How can a small protein grip a surface that is both greasy and highly charged? This site, on a bacterial tetratricopeptide repeat protein, mixes aromatic and aliphatic side chains with lysines, arginines and exposed backbone. A binder has to cover the nonpolar parts while giving polar groups partners to replace the water they lose.

Target sequence: MHIWTLTNWKKYYNLEEKSHRTGLRLKFDTDVDPEVRRAIKEFCKWLRREYFFPIRVPIYVKTLYKIKAMDGELVYGTFFGPFERNVEPYIRISTGHYYDTVQKNGKDNALGCYLVTIAHELTHYFQWINDIKLTRIGYERQATAYSGYIIDEYKETREHP

Starting minibinder, 82 residues: GKAEFDKILEEAIQELEPLAQKGNKEAMELIRQLLSIASDPDDGDDLSVDDDAEKLYGYLKRFDDEEVKEILEEAIEELESQ

A model of the two together, with the target as the first chain:
Amino acid sequence: MHIWTLTNWKKYYNLEEKSHRTGLRLKFDTDVDPEVRRAIKEFCKWLRREYFFPIRVPIYVKTLYKIKAMDGELVYGTFFGPFERNVEPYIRISTGHYYDTVQKNGKDNALGCYLVTIAHELTHYFQWINDIKLTRIGYERQATAYSGYIIDEYKETREHP
Amino acid sequence: GKAEFDKILEEAIQELEPLAQKGNKEAMELIRQLLSIASDPDDGDDLSVDDDAEKLYGYLKRFDDEEVKEILEEAIEELESQ
Repeated sequence: MHIWTLTNWKKYYNLEEKSHRTGLRLKFDTDVDPEVRRAIKEFCKWLRREYFFPIRVPIYVKTLYKIKAMDGELVYGTFFGPFERNVEPYIRISTGHYYDTVQKNGKDNALGCYLVTIAHELTHYFQWINDIKLTRIGYERQATAYSGYIIDEYKETREHP
Repeated sequence: GKAEFDKILEEAIQELEPLAQKGNKEAMELIRQLLSIASDPDDGDDLSVDDDAEKLYGYLKRFDDEEVKEILEEAIEELESQ
């Protein structure tokens, strides 16, 4: 079963009570490249139409080359989920490597990178909200697999990112 | 400048995340404030940023963690130097 559609989160939330915020939210640093901004906005518009986000999850799109994760590792994206499920999580992704990636791999691949990263981190959101129990490596393997799956679905709706 | 401030923010967030993960609501709110300072103001639920340095001074009084305090003081100095 597609883990982005699981409903285990219902044990934490009753949506009819309106006790908390829901939905996928974007927050861009001021200087994020306009094409990166466009591609991410269009992808997340599609995501909101296709999937439900039971507790609000903002994605902070940063101009940094890499993000420093909680364990100190430098990464292109990270998901932060508090142990308490009624506290809003967040995602951070970096975009500072955009122009390097365009030169190396072309614009479409560079833009696609950010969409893959977003899908990867949102898979961690769904792992977190649905109490999916895996090994540490298992969480990452699942997130990699779903990032590919989600991007393949999105590609069927358009000719480029 | 902005690049130095962004680096300071990343250090602060790394120090705050273990506290926020365990349910420290003030750490969680401070993370959101720090991330909001860098963000475009067109977000619908942005916090007020009338004086970013004054907000961070408020958080200095709320935390006992010396590493968080040092990072916040560095962030404040960077904001005030601009």

At the start, the binder's first two helices lie against target residues including Met70, Phe80, Tyr90 and Arg92, and the following loop reaches target Phe28 and Arg37. Each mutant is built on, and compared with, the best design so far, called the current lead. All structures and binding effects here are computed, not measured.

## Mutant 1: position 38

Q: What does glycine in place of Ala38 do in the binder's loop after helix 2?

A: Predicted affinity is higher, and this mutant becomes the current lead. Alanine only grazes target Asp29, Thr30 and Lys62, whereas glycine hydrogen-bonds through its backbone to Thr30. The backbone of binder Leu35 also gains a hydrogen bond to target Lys62, and binder Asp6 no longer sits near the like charge of target Asp29. Glycine's small size and flexibility probably let the main chain settle closer.

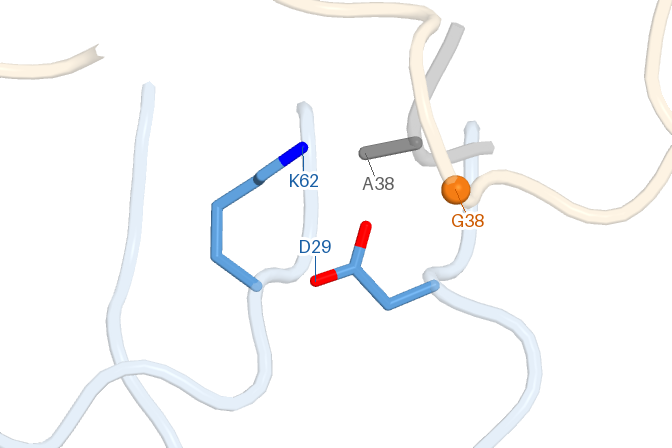
Glycine (orange) in place of Ala38 (gray), with target Asp29 and Lys62 in blue. Only one of the repeated predictions is pictured each time, with dashes for its possible hydrogen bonds; some don't hold up in repeat predictions, and the text doesn't count them.

## Mutant 2: position 10

Q: How does tryptophan in place of Glu10 fare in binder helix 1?

A: It is predicted to bind worse and is dropped. Glutamate rests against target Leu64, hydrogen-bonds to the Lys68 backbone and forms a salt bridge with Arg92. The mutant cannot be placed reliably, so its contacts are unknown, but a bulky neutral ring is unlikely to replace that charge pairing.

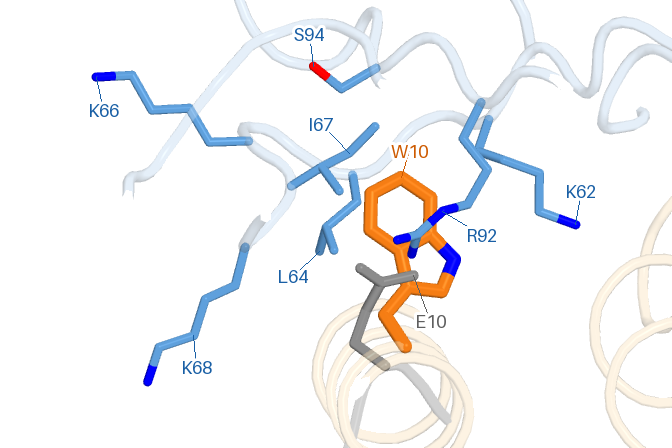
Tryptophan in place of Glu10, with target Leu64, Ile67, Lys68 and Arg92.

## Mutant 3: position 17

Q: What about methionine in place of Glu17, further along the same helix?

A: The calculation disfavors it, so glutamate stays. Glu17 lies against target Met70 and Phe80, hydrogen-bonds to Tyr90 and the Met70 backbone, and pairs with Arg92. No dependable bound structure emerges for the mutant. Methionine could plausibly supply the nonpolar contact, but not the carboxylate's polar interactions.

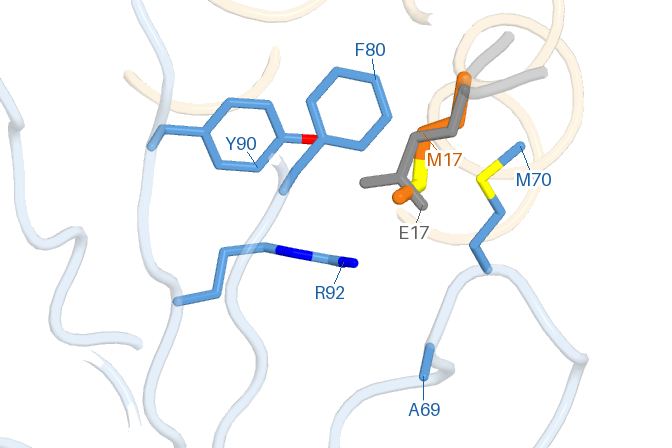
Methionine in place of Glu17, with target Met70, Phe80, Tyr90 and Arg92.

## Mutant 4: position 31

Q: What follows from leucine in place of Ile31, in binder helix 2?

A: Predicted affinity is about the same, and the current lead stands. Both isomers touch target Tyr90, suggesting that either hydrophobic shape suits this ring. Binder Glu17 loses its hydrogen bond to the target Met70 backbone without evident cost.

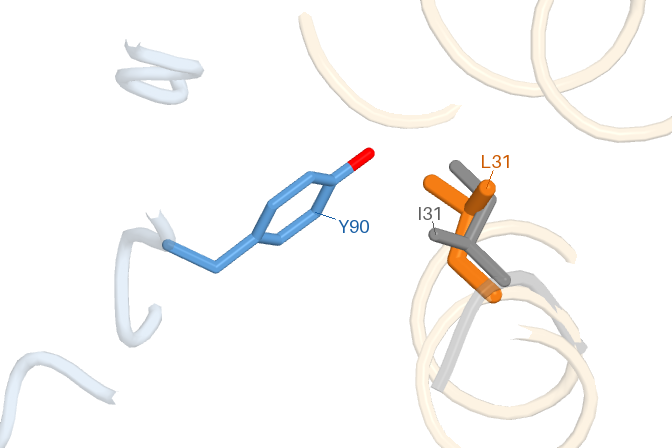
Leucine in place of Ile31, with target Tyr90.

## Mutant 5: position 43

Q: How does the binder's loop respond to tryptophan in place of Asp43?

A: Predicted affinity is lower, and the change is set aside. Aspartate just brushes target Leu26 and Lys27, while tryptophan finds no lasting partner. Elsewhere, binder Glu10 gains contact with target Ile67, and binder Gln14 a hydrogen bond to the target Met70 backbone. Losing a small, acidic loop residue may outweigh these gains.

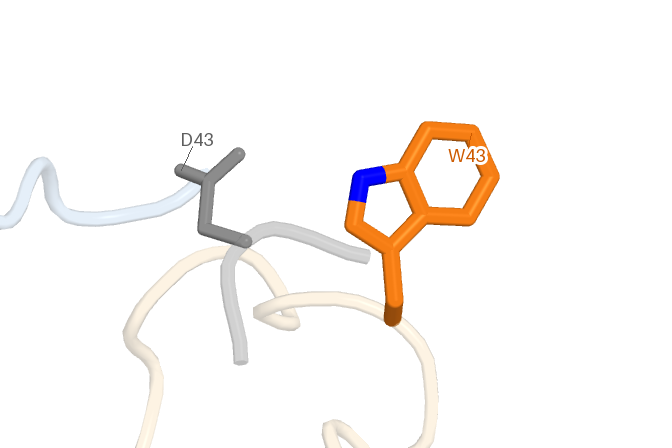
Tryptophan in place of Asp43, with the old binder laid onto the new pose.

## Mutant 6: position 14

Q: What happens with glutamate in place of Gln14, in binder helix 1?

A: This mutant is disfavored by the calculation and is not kept. Glutamine sits against target Lys68 and Met70; with glutamate, the bound arrangement is uncertain. The side chains are similar in size, so charge is a likely cause, perhaps through repulsion from the binder's own Glu10 and Glu17.

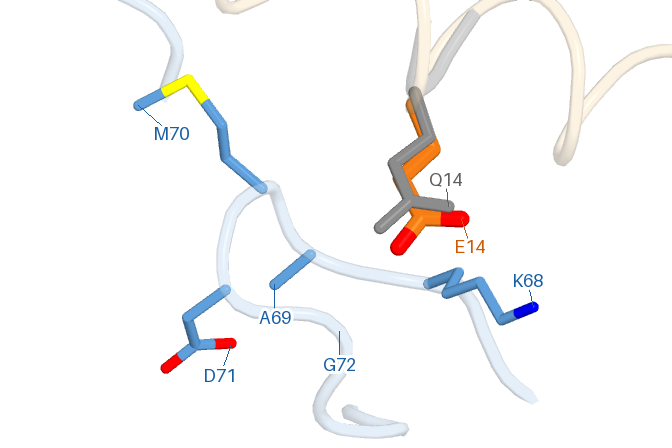
Glutamate in place of Gln14, with target Lys68, Met70 and Asp71.

## Mutant 7: position 21

Q: And aspartate in place of Gln21, near the end of that helix?

A: The mutant is predicted to bind worse, leaving the current lead unchanged. Glutamine contacts target Met70, Phe80 and Phe83, and its backbone hydrogen-bonds to that of Phe83. The mutant gives no trustworthy pose, but a shorter, charged side chain probably suits these nonpolar neighbours poorly.

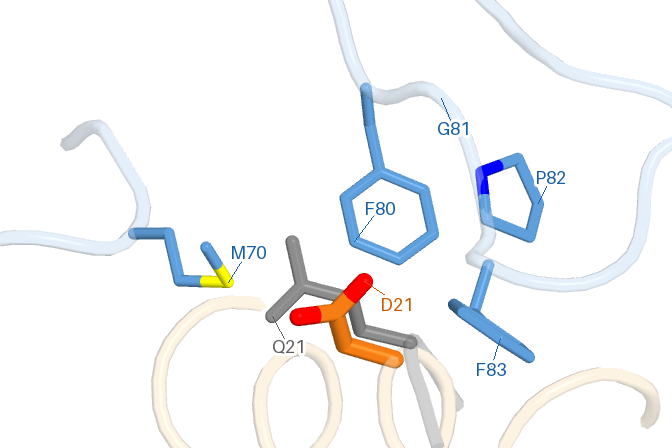
Aspartate in place of Gln21, with target Met70, Phe80 and Phe83.

## Mutant 8: position 32

Q: What is the effect of tyrosine in place of Arg32, in binder helix 2?

A: Predicted affinity is far lower, so arginine remains. It only skims target Tyr60, Val87 and Glu88, and the mutant's placement is unresolved. Such light contacts do not explain so large a loss, though a rigid ring may fit less easily than a flexible chain.

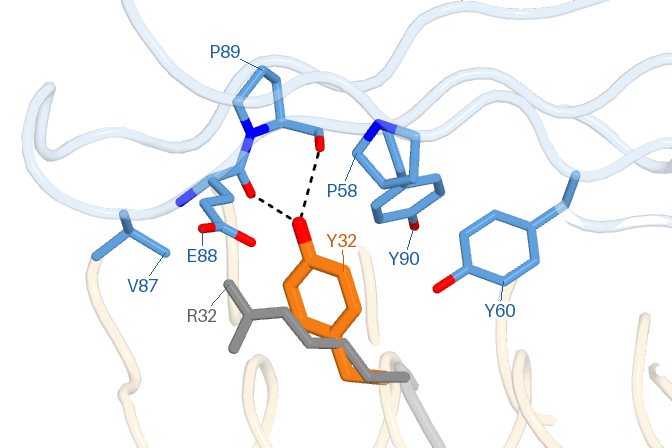
Tyrosine in place of Arg32, with target Tyr60, Val87, Glu88 and Tyr90.

## Mutant 9: position 43

Q: Back in the binder's loop, what does glutamate in place of Asp43 do?

A: It is disfavored by the calculation and discarded. Aspartate's faint contact with target Leu26 and Lys27 gives way to nothing persistent, although binder Gln14 gains a hydrogen bond to the target Met70 backbone. Glutamate keeps the charge yet loses, as tryptophan does, so aspartate's short shape may matter.

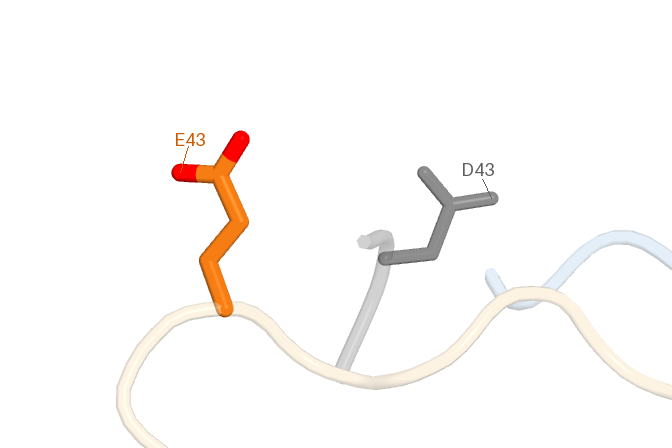
Glutamate in place of Asp43, with the earlier binder superimposed on the new pose.

## Mutant 10: position 14

Q: How does histidine in place of Gln14 fare in binder helix 1?

A: It is predicted to bind about equally well and is not adopted. Histidine keeps the contact with target Lys68 but not Met70, which also loses its contact with binder Pro18 and its hydrogen bond with binder Glu17. Binder Glu10 gains contact with target Ile67. Given glutamate's result, this position seems to tolerate a largely neutral side chain better than an acid.

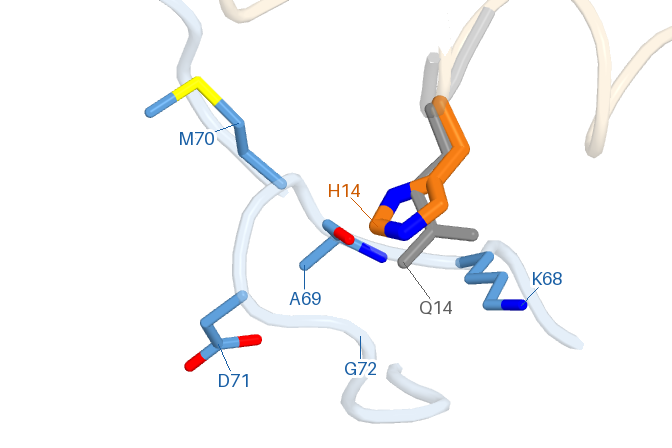
Histidine in place of Gln14, with target Lys68, Met70 and Asp71.

## Mutant 11: position 53

Q: What comes of proline in place of Ala53, in binder helix 3?

A: Predicted affinity is far higher, making this the current lead, with Gly38 retained. Neither residue touches the target consistently, so contacts do not explain the gain. Proline restricts the backbone and often suits the beginning of a helix; here it may help organize the preceding loop.

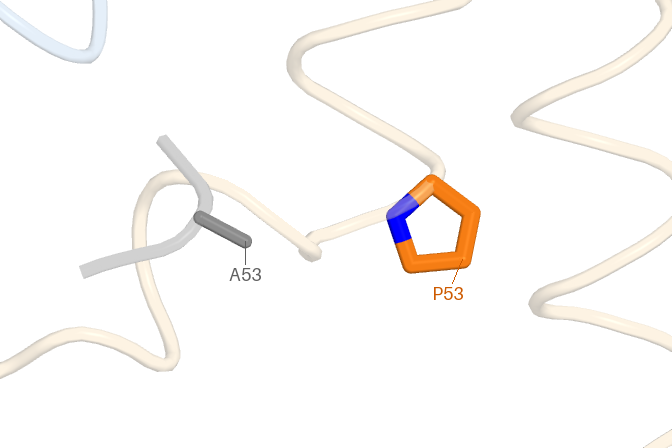
Proline in place of Ala53, with the old binder overlaid on the new pose.

## Mutant 12: position 1

Q: What does serine in place of Gly1 do at the binder's amino terminus?

A: The calculation shows no real preference, and glycine stays. Neither residue has a lasting target contact, so the added hydroxyl presumably faces water.

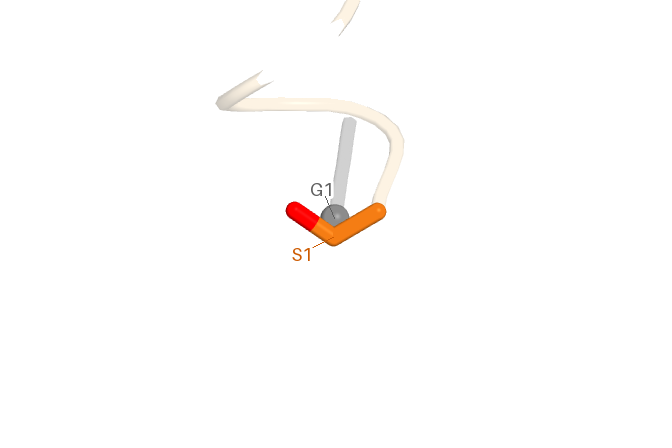
Serine in place of Gly1 in the binder.

## Mutant 13: position 49

Q: What about tryptophan in place of Val49, in the binder's loop before helix 3?

A: Predicted affinity is essentially unchanged, so valine is kept. Valine leans on target Lys45, whereas tryptophan meets target Leu15, Thr22 and Phe52. The larger side chain appears to exchange one patch for another without net benefit.

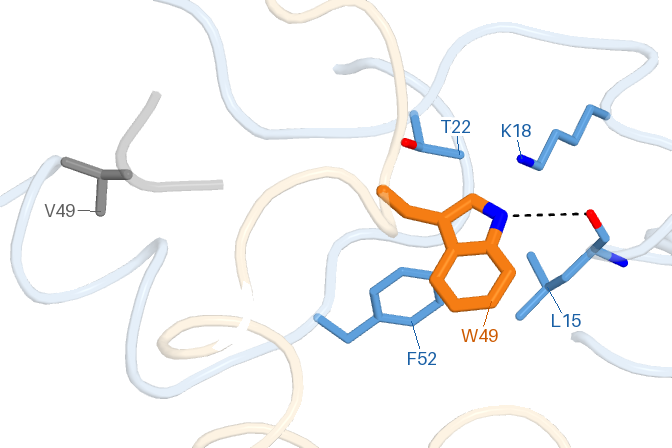
Tryptophan in place of Val49, with target Leu15, Thr22 and Phe52 and the old binder laid onto the new pose.

## Mutant 14: position 59

Q: How does binder helix 3 respond to phenylalanine in place of Tyr59?

A: The mutant is predicted to bind better, and Phe59 joins Gly38 and Pro53 in the current lead. Tyrosine lies against target Glu50, Tyr51 and Phe52, hydrogen-bonding to the backbone of Tyr51 and Phe52. Phenylalanine, lacking the hydroxyl, holds no stable target contact, and binder Glu10 loses its hydrogen bond to target Lys68. These losses do not explain the gain; possibly releasing this helix lets the rest sit better.

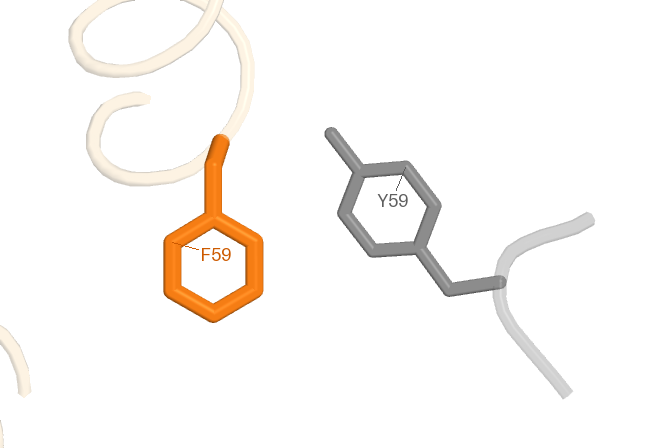
Phenylalanine in place of Tyr59, with the previous binder superimposed on the new pose.

## Mutant 15: position 51

Q: What happens with asparagine in place of Asp51, in the binder's loop?

A: The calculation strongly disfavors it, and aspartate stays. Neither residue steadily engages the target. However, binder Leu35 loses its hydrogen bond to target Lys62 and binder Asp45 its packing against target Leu26, while binder Glu10 regains its bond to target Lys68. The effect looks indirect, perhaps acting through loop shape or overall charge.

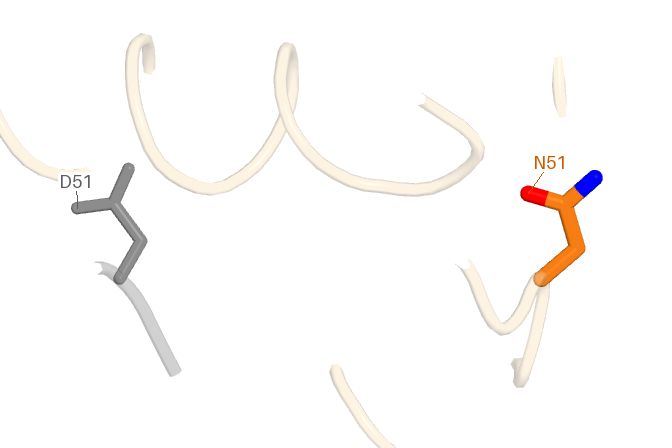
Asparagine in place of Asp51, with the old binder overlaid on the new pose.

## Mutant 16: position 50

Q: And arginine in place of Asp50, next door in that loop?

A: This mutant is predicted to bind far worse and is dropped. Aspartate forms a salt bridge with target Arg21, while the new arginine finds no regular partner. Binder Asp40 loses contact with target Thr30, and binder Asp45 loses packing and a hydrogen bond with target Leu26, although binder Glu10 recovers its bond to target Lys68. Reversing the charge probably pushes the loop away from this basic surface.

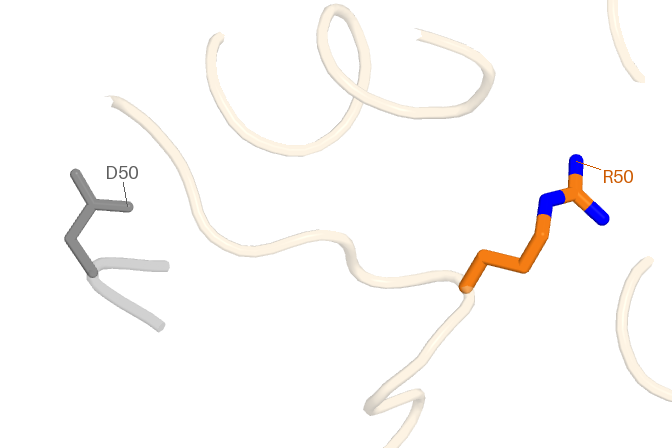
Arginine in place of Asp50, with the earlier binder laid onto the new pose.

## Mutant 17: position 20

Q: What is the effect of methionine in place of Ala20, in binder helix 1?

A: Predicted affinity is much lower, so alanine remains. Alanine touches target Phe80, and methionine reaches Val87 and Tyr90 as well. Binder Glu10 regains its bond to target Lys68, but binder Met28 loses contact with target Tyr90, and binder Arg32 comes near the like charge of target Arg21. The longer side chain seems to crowd an already occupied patch.

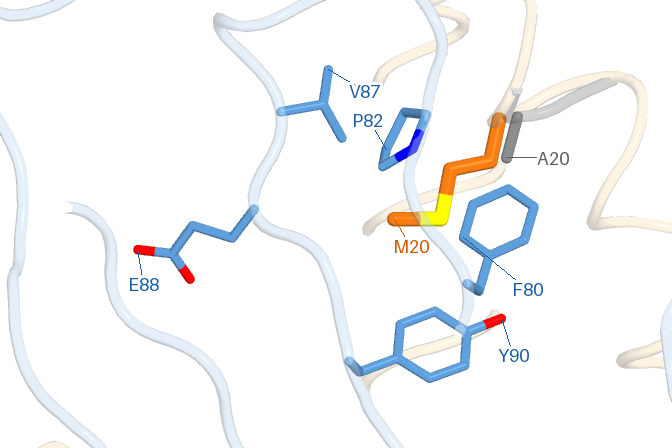
Methionine in place of Ala20, with target Phe80, Val87 and Tyr90.

## What the target wants

The best design carries glycine in place of Ala38, proline in place of Ala53 and phenylalanine in place of Tyr59. It is predicted to bind far better than the start, with a confidently modelled interface.

Final sequence: GKAEFDKILEEAIQELEPLAQKGNKEAMELIRQLLSIGSDPDDGDDLSVDDDPEKLYGFLKRFDDEEVKEILEEAIEELESQ

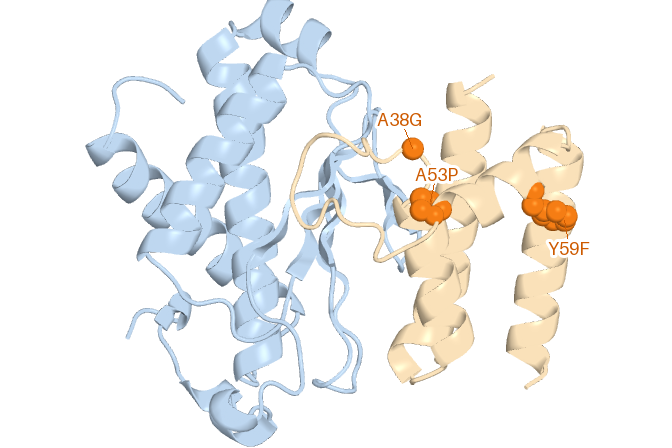
The final complex, with the target pale blue, the binder pale orange and the changed side chains as orange spheres.

On the binder's helices, the predictions favor glutamates at positions 10 and 17 to pair with target Arg92, neutral polar residues at 14 and 21 beside target Met70, and a small alanine at 20 against target Phe80. Hydrophobic binder residues Met28, Ile31 and Leu35 cover target Tyr90, with leucine also tolerated at 31.

In the binder's loop, they favor glycine at 38 for backbone hydrogen bonding, followed by a series of aspartates. In the final model, binder Asp40 and Asp43 pair with target Arg37, and Asp43 also with target Lys41. Binder Asp45 meets target Arg48, binder Asp46 target Arg25 and Arg56, and binder Asp50 target Arg21. The binder's Asp51, Pro53 and Phe59 are favored without steady target contact.

The predictions argue against removing the binder's acids at 10, 17, 50 or 51, adding acids at 14 or 21, enlarging 20 or 43, and putting tyrosine at 32.